The binder covers an exposed β-strand and a neighbouring charged helix on its target, a YebG family protein from Sedimenticola. Every structure and binding effect described here is computed, and none has been measured.

Target sequence: MAVIAMWKCDRDNSMFENRKEADAHDRMLELGEHFSRLLEQVIPEVDEHSAEEFGLVLARNKELIIQACKGRPEVMSDIELQDKKVTQLTASR

Starting minibinder, 64 residues: DERRRRRRKMQVVIIIDDDDDDDDSSSSGSGVRVYNVWFDEDDDIIYDENDNPVDEVSEILRRA

The two are predicted to dock like this:
Amino acid sequence: MAVIAMWKCDRDNSMFENRKEADAHDRMLELGEHFSRLLEQVIPEVDEHSAEEFGLVLARNKELIIQACKGRPEVMSDIELQDKKVTQLTASR
Amino acid sequence: DERRRRRRKMQVVIIIDDDDDDDDSSSSGSGVRVYNVWFDEDDDIIYDENDNPVDEVSEILRRA
Repeated sequence: MAVIAMWKCDRDNSMFENRKEADAHDRMLELGEHFSRLLEQVIPEVDEHSAEEFGLVLARNKELIIQACKGRPEVMSDIELQDKKVTQLTASR
Repeated sequence: DERRRRRRKMQVVIIIDDDDDDDDSSSSGSGVRVYNVWFDEDDDIIYDENDNPVDEVSEILRRA
């Protein structure tokens, strides 16, 4: 008999082998939701999908954003845009 | 200064891959069990919805 135990994040149904990984992912998604809501409050015309995508980018890169806030704003250029589906045309300019 | 700890909810999915002795009867053992658990980031204890520690699920997690 084989038993496999996984931790499942309700927010996106992702699964992880340990609680700490699942918790970190859940916290990231929660933070991203708050960033998205803030954007919608500041710019009411933004569509929900764009606000959600923006919030996730910030949440995935919160450590770089913290460094930027501590006086190194240039590190924001290191943020990896993992959801760059078809927008890679703007590479080096 | 009151900091109300907010327990986080998560699901534990336990997948039992059992060789069934089946003859297409009801004795097959394959299954998926989903448990709702709650936890604080400050400790490794998981709880049920009644705020009781869930020792059975914790033991299964340690074996897996």

The binder's first strand pairs with the target backbone from Ala2 to Lys8. Binder Met10, Val12, Val37, Phe39 and Leu61 gather around target Trp7, while binder Arg8 forms salt bridges with the helix. Each variant mutates the parent sequence, meaning the best binder so far.

What happens with M10F+F39Y+L61Y? The variant underperforms in silico, and the parent stays. All three positions originally touch target Trp7, so extra bulk may crowd it, but no reliable complex emerges to confirm this.

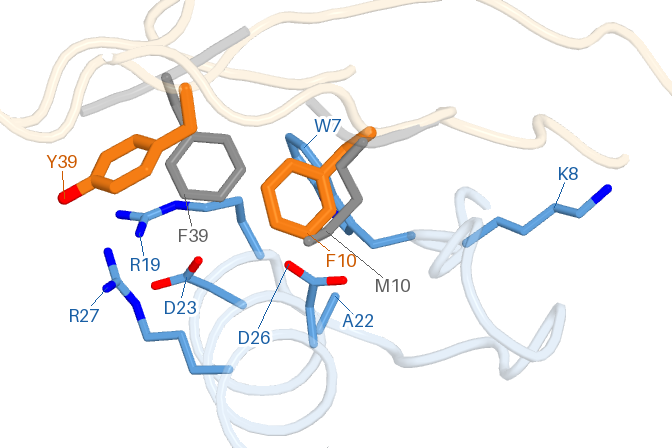
M10F+F39Y near target Trp7 and Asp23, with old side chains gray, new ones orange and target residues blue. Here and below, any dashes link polar atoms that lie close in one sampled model; the text goes by what most predictions agree on, which may be fewer bonds.

How does I15N+L61P+A64E fare? It is predicted to bind far worse, with no settled placement. Asparagine may weaken the strand where it pairs with target Ile4, proline may disrupt the binder's second helix, and glutamate brings charge toward target Ala5.

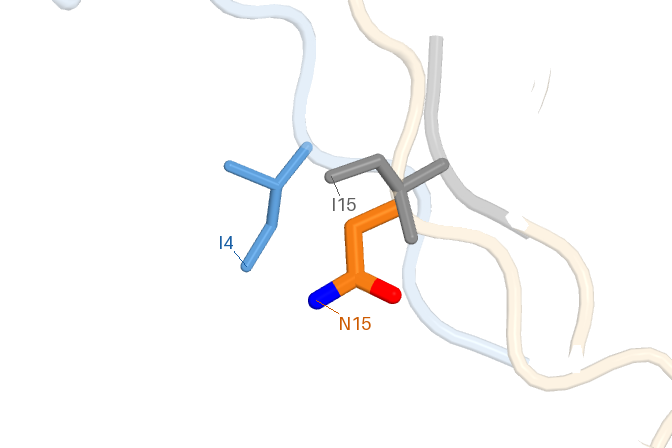
I15N beside target Ile4.

What about M10I+E41D+I45V+A64E? The predicted loss is large and the binding geometry uncertain. Binder Met10 reaches between target Trp7 and the helix, a space that may not suit a side chain branching near its backbone.

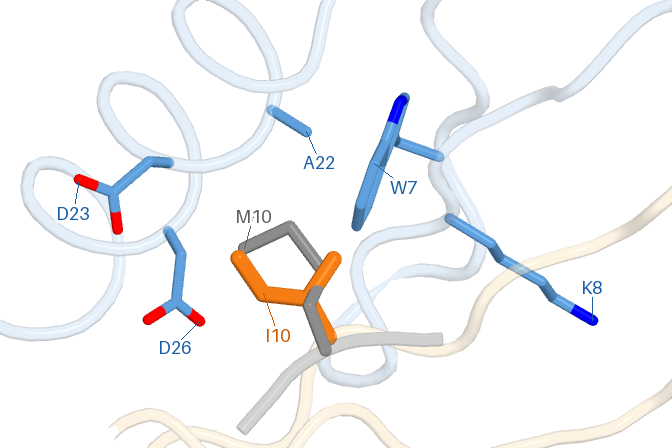
M10I near target Trp7, Ala22 and Asp26.

Where does M10F+V13I+F39Y+E41A lead? It outperforms in silico and becomes the parent sequence. Binder Phe10 keeps methionine's contacts and adds target Cys9, suggesting a better-filled pocket. Binder Ala41 gives up a salt bridge to target Arg27 but removes a negative charge near target Asp23. Since M10F+F39Y also appears in the earlier loss with L61Y, the accompanying mutations evidently matter.

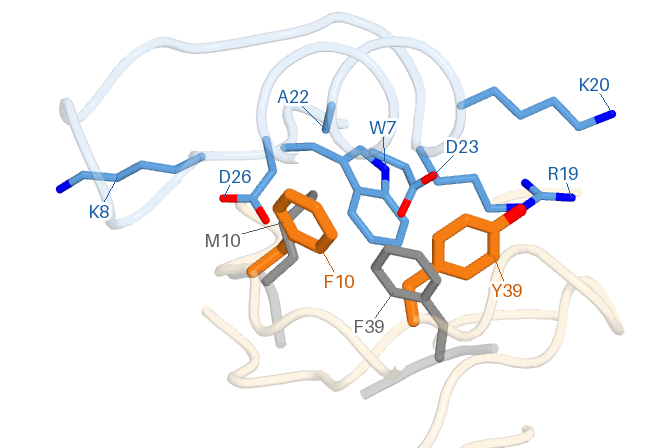
M10F+F39Y among target Trp7, Arg19 and Asp23.

Does V12L+I13V+D17S change anything? Predicted binding is about the same, so the parent remains. The backbone hydrogen bonds to target Met6 and Ala2 survive, and binder Leu12 rests against target Trp7 as valine does.

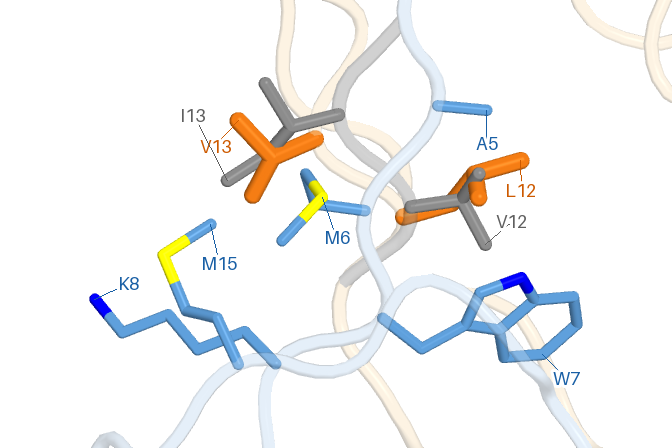
V12L+I13V near target Met6, Trp7 and Lys8.

What follows from F10V+I13T+D17G? The modelled interaction gets much weaker, and the binder cannot be placed reliably. Valine probably underfills the pocket beside target Trp7, while glycine may loosen the end of the pairing strand.

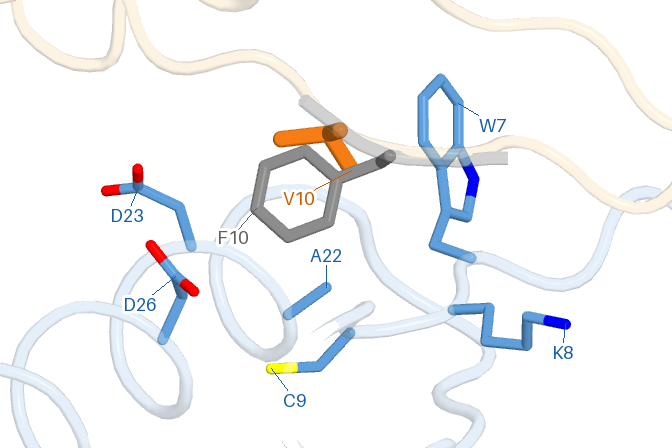
F10V near target Trp7, Cys9 and Ala22.

How does R8H+D17V+D19E compare? It is predicted to bind worse. Binder His8 hydrogen-bonds to target Asp26 but lacks arginine's salt bridges to target Asp23, Asp26 and Glu30. Binder Val17 preserves strand pairing, so the lost positive charge is the likelier cause.

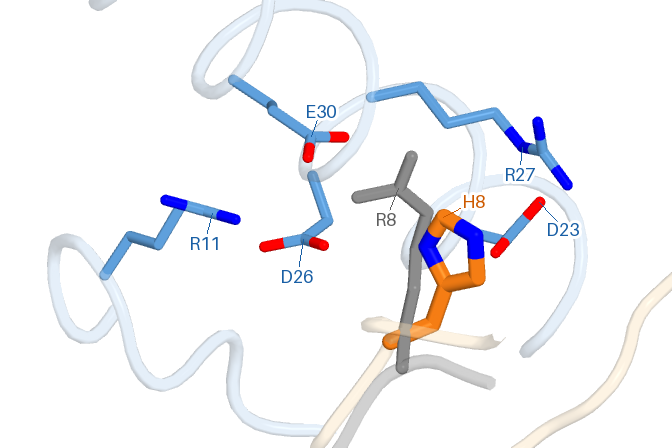
R8H facing target Asp23, Asp26 and Glu30.

And R8T+F10I+D44Y+L61F? This variant underperforms badly in silico and yields no trustworthy complex. It removes the binder's pocket-filling ring, its arginine facing the helix, and its aspartate paired with target Arg19, any of which could matter.

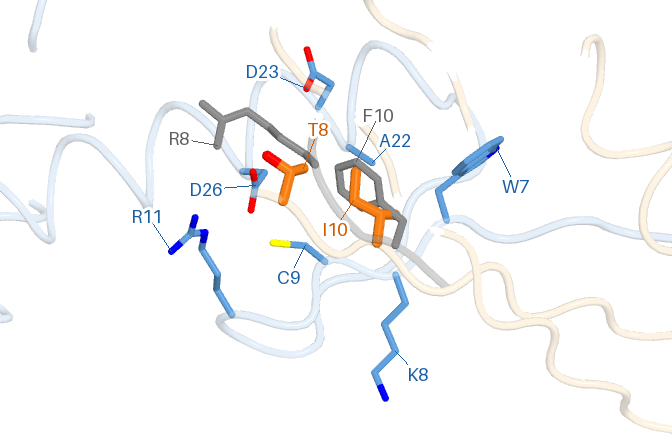
R8T+F10I near target Trp7, Asp23 and Asp26.

What does I14L+D17N+V57P do? It brings a predicted gain and is carried forward. Where binder Ile14 only grazes the target strand, Leu14 settles against target Val3 and Ala5. Binder Pro57 newly reaches target Ala5 and Trp7, although binder Leu61 leaves that tryptophan. Closer nonpolar packing plausibly explains the gain.

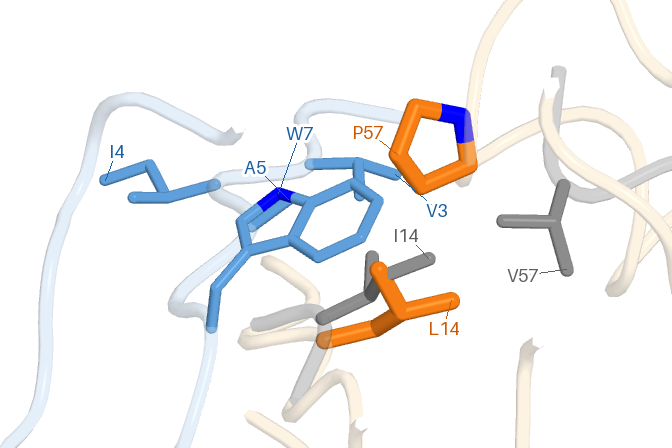
I14L+V57P beside target Val3, Ala5 and Trp7.

What is the effect of R8Q+Q11R+I13D+V37A? A large predicted loss follows, with no dependable placement. Binder Arg8's charge disappears, alanine offers target Trp7 less surface, and aspartate probably suits neither the strand nor the nonpolar contact with target Met15.

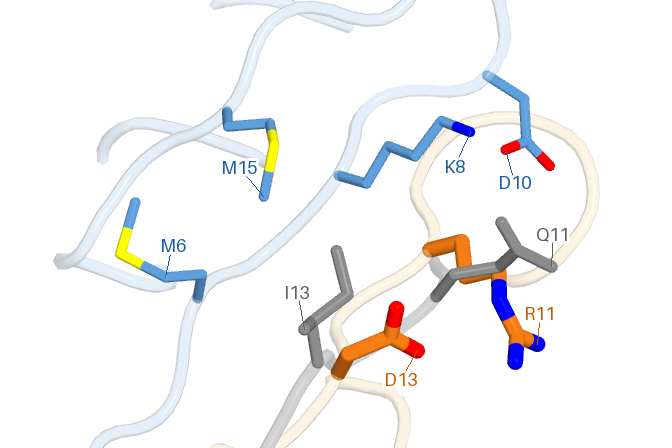
Q11R+I13D laid onto the parent's pose, near target Met6, Lys8 and Met15.

How about I15V+A41K+D44L? It is predicted to bind much worse. Leucine cannot keep binder Asp44's salt bridge to target Arg19, but the complex is too uncertain to single out that cause.

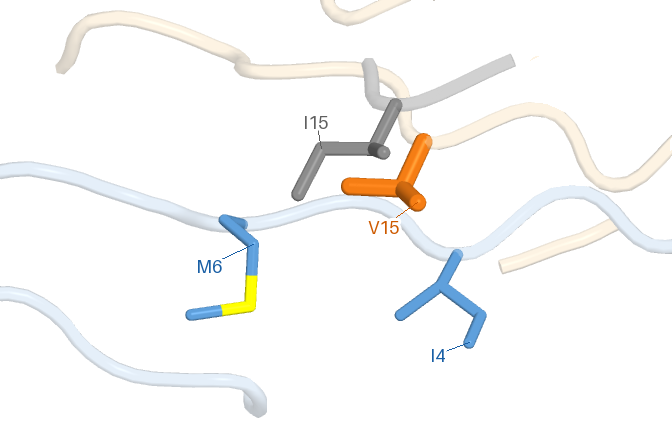
I15V beside target Ile4 and Met6.

What comes of E2P+V12L+D42V? The modelled interaction gets stronger, making this the parent sequence. Binder Leu12 keeps the contact with target Trp7, while binder Pro2 and Val42 make no lasting target contact. Among other shifts, binder Gln11 now leans on target Lys8, and binder Tyr39 and Pro57 leave target Trp7. These contacts do not clearly explain the gain, especially as V12L also appears in an earlier neutral variant.

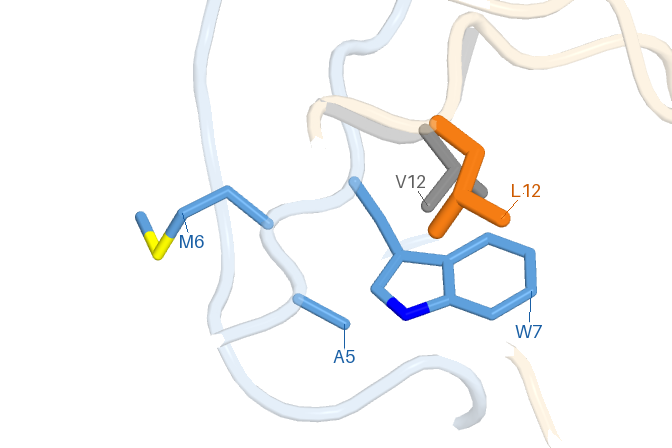
V12L near target Ala5 and Trp7.

Does R6N+S27A+D43L make a difference? It performs about equally in silico and is not kept. These positions lie largely outside the interface, with binder Asn6 merely brushing target Arg27.

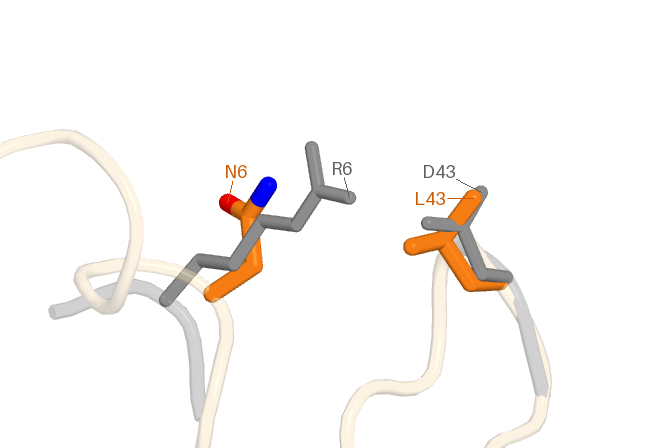
R6N+D43L, with no target residue close enough to draw.

Where does K9E+Y39W+D44F land? It falls far below the parent in silico, without a well-defined complex. Binder Lys9 and Asp44 can no longer pair with target Asp10 and Arg19 once replaced, and tryptophan may be too bulky against the helix.

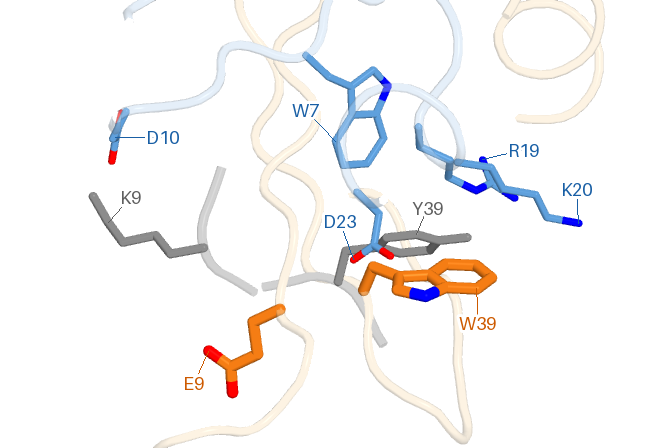
K9E+Y39W laid onto the parent's pose, near target Asp10, Arg19 and Asp23.

What should we expect from F10Y+Q11I+I13V+S58A? The result is a large predicted loss. Binder Tyr10 hydrogen-bonds to the backbone of target Asp23 but loses target Cys9, hinting that the hydroxyl shifts the ring. Binder Val13 retains strand pairing but loses packing against target Met6 and Lys8.

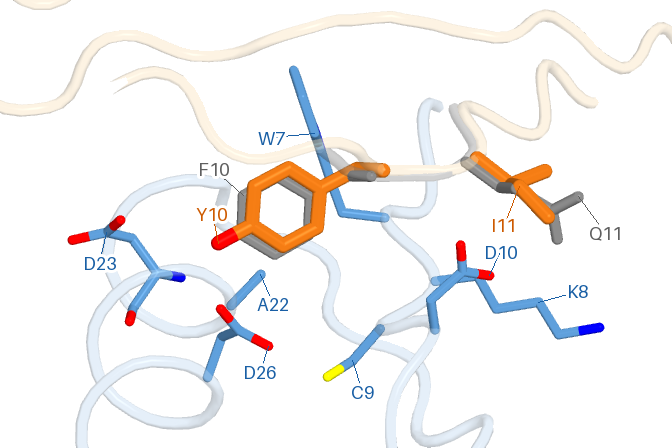
F10Y+Q11I near target Lys8, Cys9 and Asp23.

How does F10M+I13V+I46Y+S58L turn out? The modelled interaction becomes far weaker. Binder Met10 still touches target Ala22 and Asp23 but misses target Trp7, Cys9 and Asp26. The other mutated positions keep their partners, which points to the missing ring without isolating it.

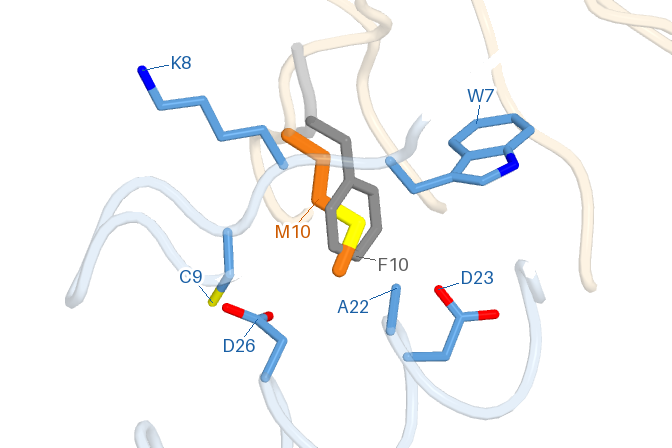
F10M among target Trp7, Cys9 and Ala22.

What happens with L12F+I15F+I16L+S58M? It underperforms in silico. Binder Phe12 adds contact with target Ala5, and binder Phe15 with target Ile4 and Met6. Yet binder Phe10 loses target Cys9 and binder Pro57 trades target Ala5 for Trp7, suggesting that the added bulk disturbs the fit.

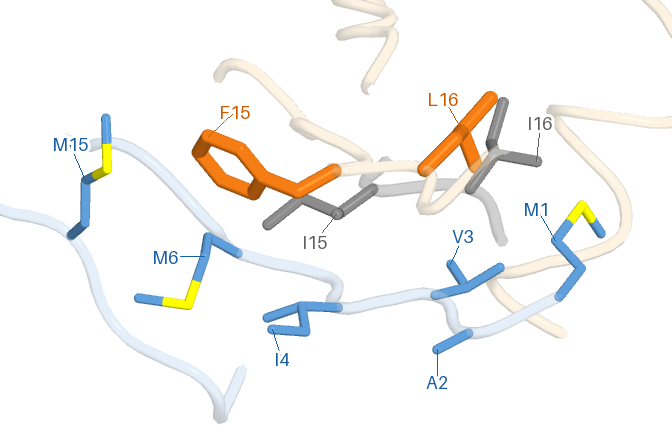
I15F+I16L near target Val3, Ile4 and Met6.

The best design overall combines M10F+V13I+F39Y+E41A, I14L+D17N+V57P and E2P+V12L+D42V. Its interface is modelled with confidence, and it is predicted to bind far better than the start.

Final sequence: DPRRRRRRKFQLILIINDDDDDDDSSSSGSGVRVYNVWYDAVDDIIYDENDNPVDEPSEILRRA

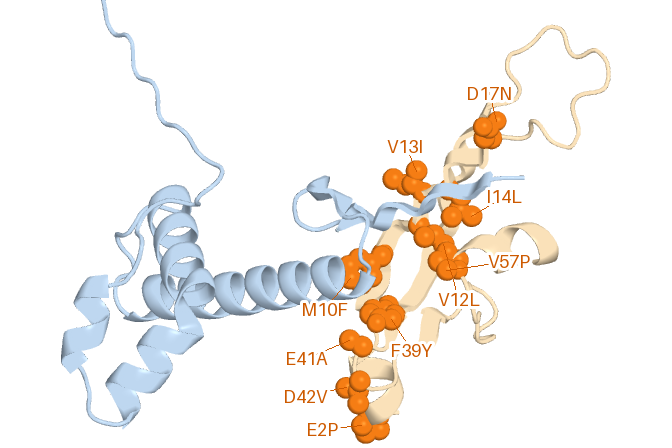
The final complex, with the target pale blue, the binder pale orange and side chains that differ from the start as orange spheres.

What, then, does this target want? The predictions favor a binder strand whose positions 11, 13, 15 and 17 hydrogen-bond to the backbone of target Lys8, Met6, Ile4 and Ala2. They favor phenylalanine at binder position 10, between target Trp7 and the helix, supported by moderately sized nonpolar side chains: binder Leu12, Ile13, Leu14, Val37 and Pro57. Around this core they favor complementary charges, with binder Arg8 facing the helix's acidic residues, binder Lys9 meeting target Asp10, and binder Asp44 meeting target Arg19.

Variants fare worse in silico when they remove those charges, replace binder Phe10, put polar residues at binder positions 13 or 15, or alter binder Ser58 or Leu61. Because the mutations always come in groups, each of these preferences remains an inference.